# Nanobody design against a Nitrospirota GST N-terminal domain-containing protein

Target, a GST N-terminal domain-containing protein from Nitrospirota: MEEPIKKARLYALSTCPVCKEVKSFLDDHNIKYEAVDVDLLDSGEQWVTSKELKRYNPSASYPTLVIEEVIKGFDEEAIKRALGINNP

Starting nanobody (VHH), numbered sequentially along the chain: QVQLVESGGGLVQAGGSLRLSCAASRRLSDNTSMAWFRQAPGKEREFVAKIYWGDGSATYGDSVKGRFTISRDKGKNTVYLQMDSLKPEDTAVYYCAALIYRIIGRFAKLEDYWGQGTQVTVSS

The two are predicted to dock like this:
Amino acid sequence: MEEPIKKARLYALSTCPVCKEVKSFLDDHNIKYEAVDVDLLDSGEQWVTSKELKRYNPSASYPTLVIEEVIKGFDEEAIKRALGINNP
Amino acid sequence: QVQLVESGGGLVQAGGSLRLSCAASRRLSDNTSMAWFRQAPGKEREFVAKIYWGDGSATYGDSVKGRFTISRDKGKNTVYLQMDSLKPEDTAVYYCAALIYRIIGRFAKLEDYWGQGTQVTVSS
């Protein structure tokens, strides 16, 4: 069975205990994700990545997990599943 | 919440050296990142160097590697930028910046603070 591909990106800080818990949770469930420890980035990337996080999450808190799903065309069933729209 | 005050700028001849200082108004936590940026007239702000407050590890922009050294004195809440082998293209306003880590409940935040800048002018 083929499912739509979800992309997961975790904005984290390397010293943040809750961020480590999220990483362990994702790892334990064999979830593929991209983790970004913003505190370890080159400062050019660090400031850019911090601004990127604020666009998704204005409070700029860590951890933040961004999950994106690409739905091609008007696939009503895929849209309903992604948004939690239930048909009685 | 944090004020950053730069000092040490001035006029220097090419090949010379300057040392910039940036004093923070309060004690900084170990997970703070301190950085220097610079902006020449008509150009975008450019990353120069970063130091992690806790362990003193540093990274540098490509244009200054090998010539500039960032350091800090935790007791004085001060970060330094030693600038050696200065070139006319190093002429800019140099800004101190901080990314301060805070715990709020079960979340962490990084908040940015900026100084007012100090002018460095390198004559040929």

Nothing here was measured experimentally; all structures and binding effects are computational predictions.

## 1. A35→I

The A35→I swap in the binder's CDR1 was computed to be unfavorable. It replaced a methyl group with a bulky, branched side chain. Neither this candidate nor the starting design could be placed reliably on the target, so contacts could not explain the loss.

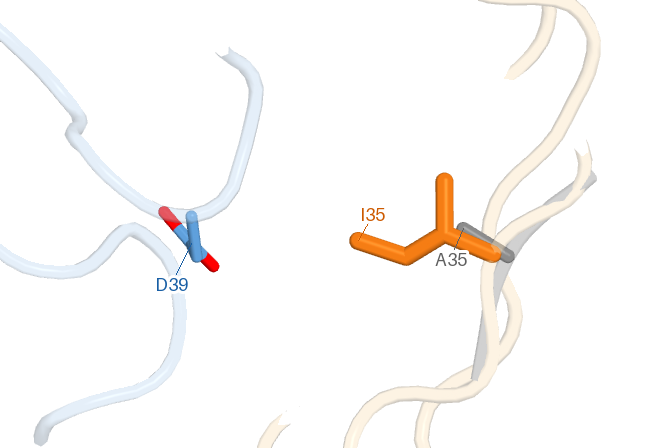
A35→I near target D39, with the old binder laid onto the new pose, the old side chain gray, the new one orange and target residues blue. Dashes in these pictures mark polar contacts in a single prediction; the text follows the consensus of the predictions, so the two can differ.

## 2. A35→V

With A35→V, predicted affinity decreased. Valine is one carbon smaller than isoleucine but also branches close to the backbone. The pose stayed uncertain, although the two results together suggested that this CDR1 position disliked branched bulk.

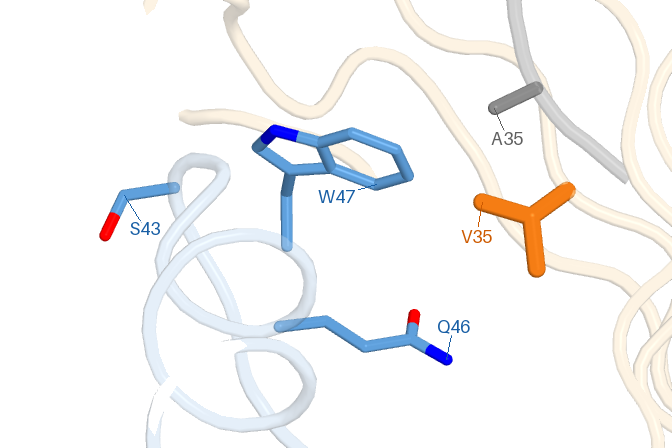
A35→V with target S43, Q46 and W47.

## 3. D112→L

D112→L, in CDR3, was predicted to be harmful. It traded a negative charge for a hydrophobic group of similar size. Without a trustworthy pose, no particular interaction could be blamed.

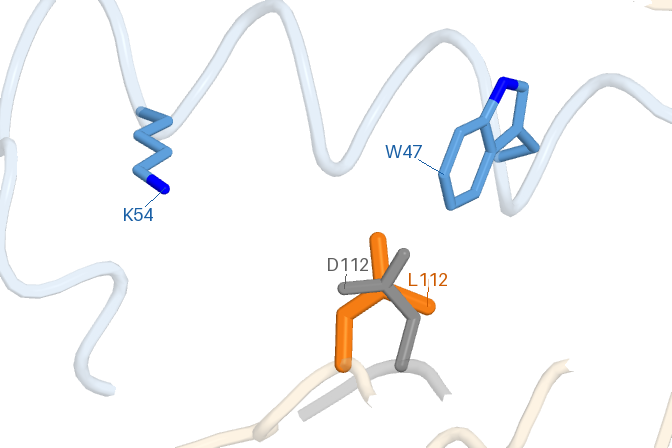
D112→L with target W47 and K54.

## 4. L99→V

The modelled interface deteriorated with L99→V, near the start of CDR3. The side chain stayed hydrophobic but became shorter and branched nearer the backbone. Its place on the target was unresolved before and after.

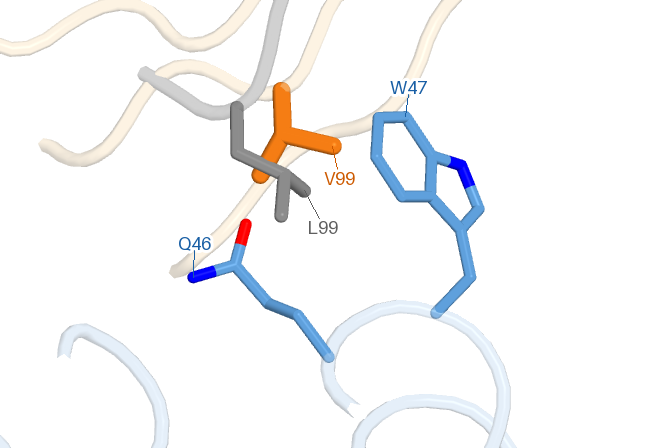
L99→V with target Q46 and W47.

## 5. S33→G

S33→G in CDR1 lowered predicted affinity. Glycine removes a hydroxyl group and loosens the backbone. Either might have mattered, but the binding geometry was too uncertain to tell.

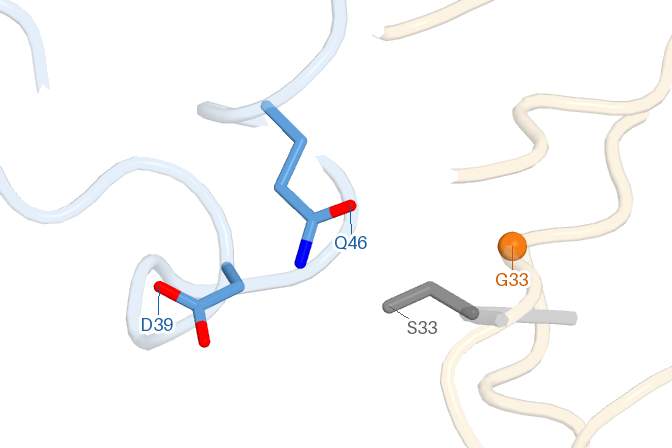
S33→G with target D39 and Q46.

## 6. L99→G / F107→L

The paired CDR3 swaps L99→G / F107→L were computed to be unfavorable. One removed a side chain entirely, and the other replaced an aromatic ring with an aliphatic group. No dependable pose emerged, and their effects could not be separated.

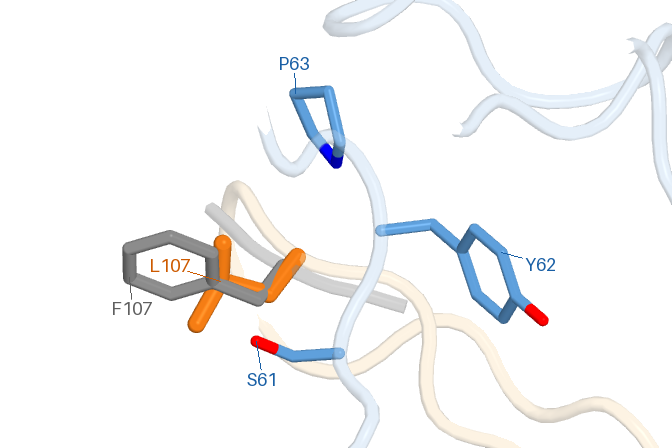
F107→L with target S61, Y62 and P63.

## 7. L99→K

Predicted affinity fell with L99→K. This put a long, positively charged side chain at a hydrophobic CDR3 position. The candidate had no settled placement on the target, leaving the cause open.

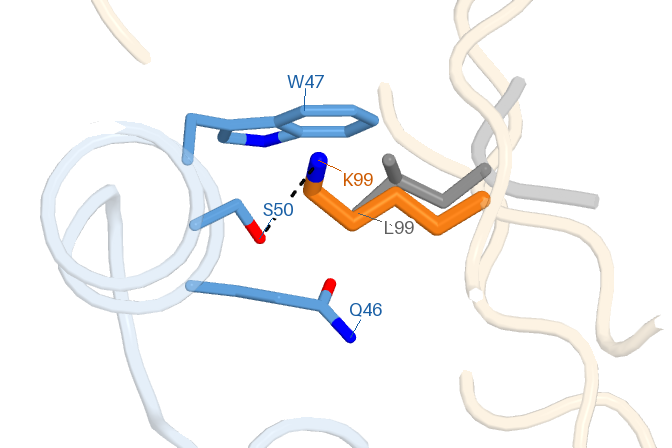
L99→K with target Q46, W47 and S50.

## 8. K50→Q / A108→Y

K50→Q / A108→Y was predicted to be harmless but no real help. The first swap removed a charge from CDR2, and the second added a large ring to CDR3. The pose remained doubtful, and opposing effects could have cancelled. The pair was not kept.

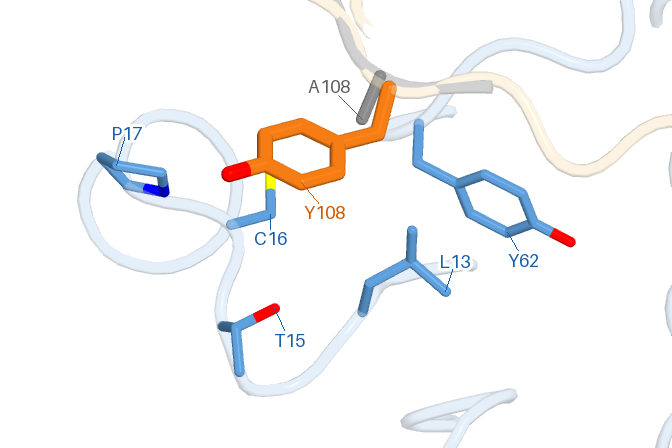
A108→Y with target L13, T15, C16, P17 and Y62.

## 9. A108→V

A108→V left predicted affinity about the same. Adding modest hydrophobic bulk to this CDR3 position did not settle the pose, so the starting sequence remained the best design so far.

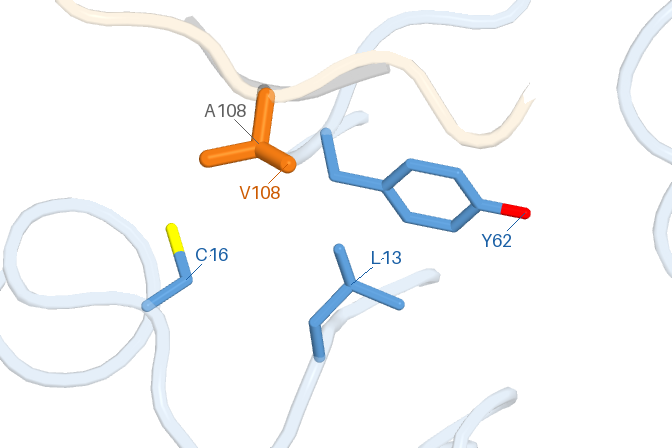
A108→V with target L13, C16 and Y62.

## 10. K109→Y

With K109→Y in CDR3, the modelled interface improved, and this candidate became the best design so far. The lysine version had lacked a credible pose. The new one had a defined placement, with binder Y109 resting against target loop residues A60 and S61. A flat, uncharged ring plausibly covered these small residues better than a flexible, charged chain.

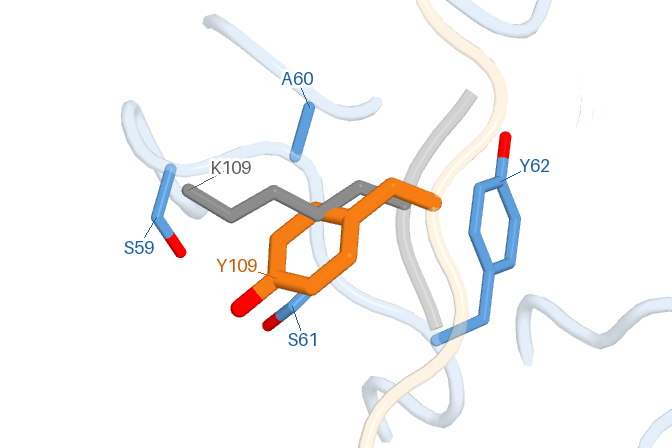
K109→Y with target S59, A60, S61 and Y62.

## 11. L99→Y / D112→T

Made on the Y109 design, L99→Y / D112→T was predicted to be harmful. Binder L99 had lain against Q46 and W47 on a target helix, while binder D112 had formed a salt bridge with target K54. After the swaps, the pose was no longer reliable. Tyrosine may have crowded the helix, and threonine could not supply the charge for the bridge, but neither effect was isolated.

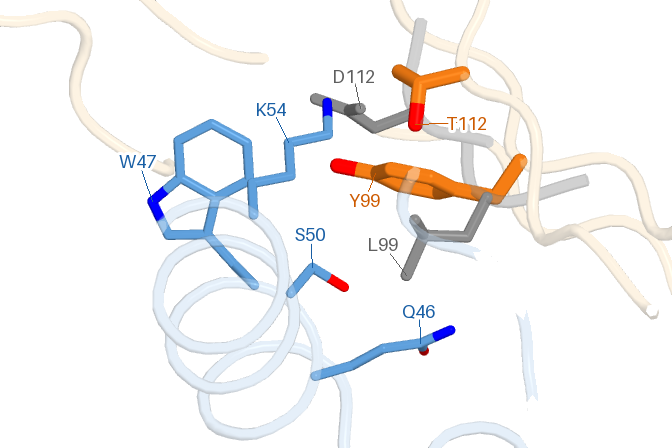
L99→Y / D112→T with target Q46, W47, S50 and K54.

## 12. L110→F

L110→F in CDR3 was computed to be roughly neutral and was not kept. Leucine had nestled against target L13, V38 and Y62. Phenylalanine held those contacts and also reached target D39. This largely hydrophobic patch apparently had room for a ring, but touching an additional, charged residue brought no clear gain.

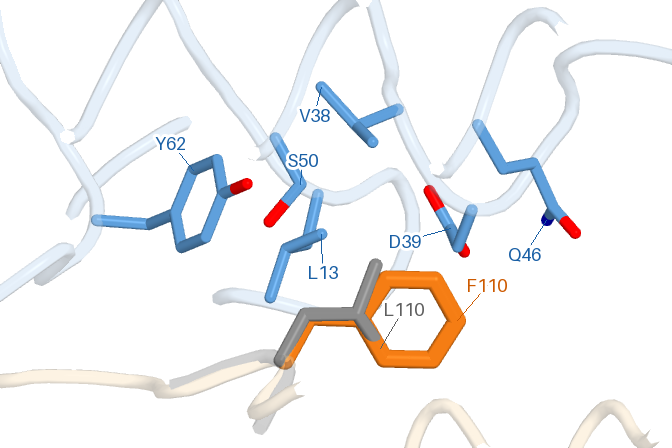
L110→F with target L13, V38, D39, Q46, S50 and Y62.

## 13. A35→E / R106→W

Predicted affinity decreased sharply with A35→E / R106→W. Binder A35 had sat against target W47, and binder R106 in CDR3 had leaned on target V18 while forming a salt bridge with target E21. The candidate lost its defined pose.

Glutamate would put a charge against a nonpolar ring face, and tryptophan could not replace arginine's charge pairing. Either or both could have caused the loss. A need for a small side chain beside target W47 would also fit the earlier isoleucine and valine results at binder position 35.

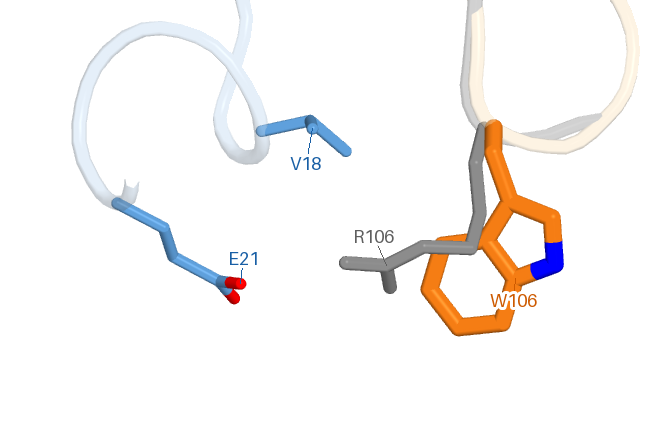
R106→W with target V18 and E21.

## 14. F107→L

On its own, F107→L was predicted to be harmless, with no advantage to carry forward. Both side chains touched target S61, so this contact did not seem to need a ring. That cast suspicion on L99→G in candidate 6, although that comparison involved a different parent design.

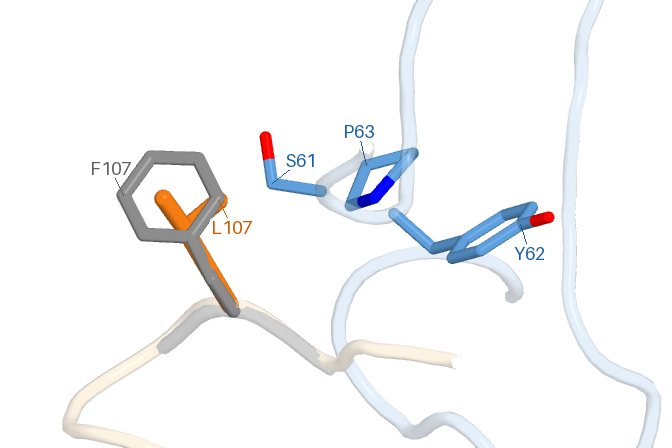
F107→L with target S61, Y62 and P63.

## 15. L110→M

The modelled interface was about as good with L110→M. Methionine kept the contact with target Y62 and reached target D39, but let go of L13 and V38. Together with the phenylalanine result, this suggested tolerance for different hydrophobic shapes. Leucine was retained.

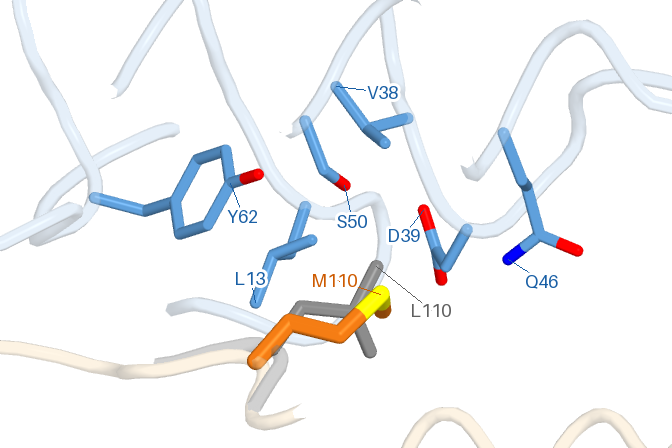
L110→M with target L13, V38, D39, Q46, S50 and Y62.

## 16. L99→A

L99→A increased predicted affinity by a large margin, giving a new best design so far. Where leucine had pressed against target Q46 and W47, alanine only grazed them. Nearby, binder L110 gained contact with target Q46 and lost target V38 and Y62, while binder A97 lost target W47.

Lost contacts alone could not explain the gain. One inference is that leucine had crowded the helix and alanine let the binder seat better. Valine, lysine and tyrosine may also have been too large, and glycine too flexible. That reading is tentative, since glycine and tyrosine came with other swaps, and all but tyrosine were tried before the pose was defined.

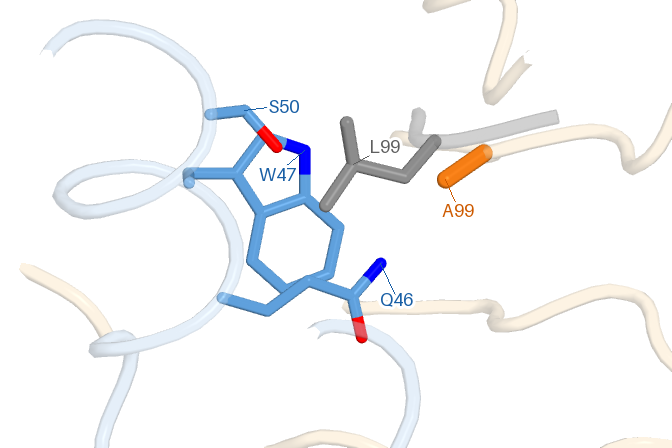
L99→A with target Q46, W47 and S50.

## 17. Y52→K / Y101→I

Added to the A99 design, Y52→K / Y101→I was computed to be favorable and was kept. In CDR2, Y52 had only brushed target D39, whereas K52 formed a salt bridge with it. In CDR3, I101 preserved the tyrosine's contact with target L13 and also reached D39. Binder framework residue F47 gained contact with target W47.

Pairing lysine with the acidic side chain was a plausible source of the gain, as was a better fit of the smaller isoleucine. Neither swap was tried alone.

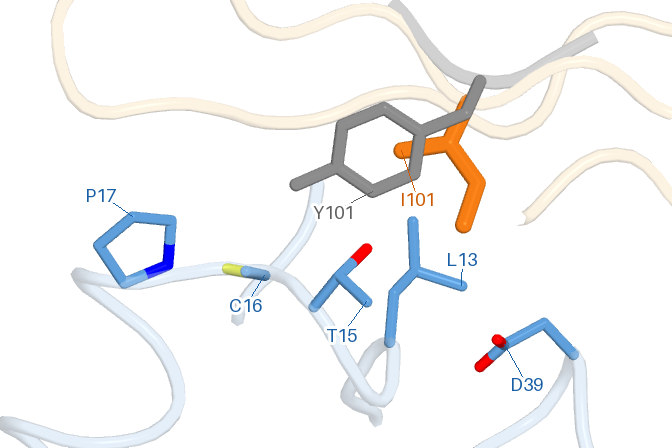
Y101→I with target L13, T15, C16, P17 and D39.

## The final design

The best design overall carried Y52→K / L99→A / Y101→I / K109→Y. Its modelled interface was confidently placed and much improved over the start.

Final sequence: QVQLVESGGGLVQAGGSLRLSCAASRRLSDNTSMAWFRQAPGKEREFVAKIKWGDGSATYGDSVKGRFTISRDKGKNTVYLQMDSLKPEDTAVYYCAAAIIRIIGRFAYLEDYWGQGTQVTVSS

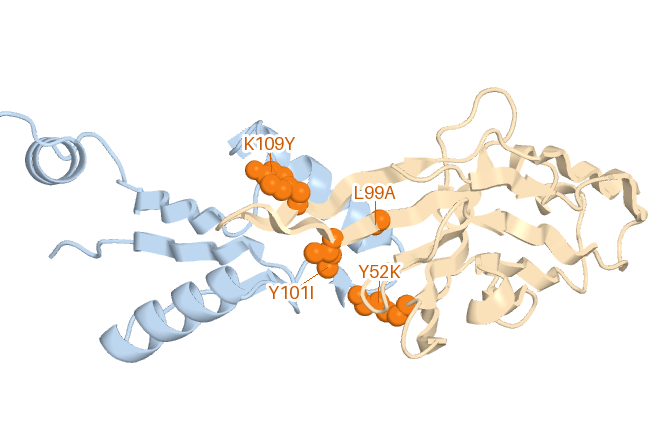
The whole final complex, with the target pale blue, the binder pale orange and side chains that differ from the start as orange spheres.

## What the predictions favor against this target

The predictions favor close packing around target Q46 and W47 without crowding. In the final model, binder A35, F37, F47 and K50 surrounded target W47, and binder D112 hydrogen-bonded to it. Binder S33 and K50 hydrogen-bonded to target Q46. Alanine was the preferred residue among those tried at binder positions 35 and 99.

Around target D39, the models favor positive and hydrogen-bonding groups. Binder K52 paired with its side chain, and binder K50 bonded to the backbone of target D39 and L41. Next to these, binder T59 and Y60 hydrogen-bonded to target S43. A second salt bridge joined binder R106 to target E21, making that arginine worth keeping, though it was never changed alone.

The target's loops suited uncharged, mostly hydrophobic CDR3 side chains. Binder I101 and L110 covered target L13, with L110 also touching Q46 and Y62 in the final model. Binder F107 and Y109 lay against target S61, and binder A108 touched target C16 while making a backbone hydrogen bond with target Y62. Tyrosine was favored over lysine at binder position 109, whereas 107 and 110 tolerated other hydrophobic residues without gain. Binder N31 added a hydrogen bond to target T15.

The predictions argue against bulk or charge at binder positions 35 and 99, glycine at 33 and probably at 99, and removing the acid at 112. They also caution against judging a swap by added contacts, since the largest predicted gain came from trimming a side chain that already touched the target.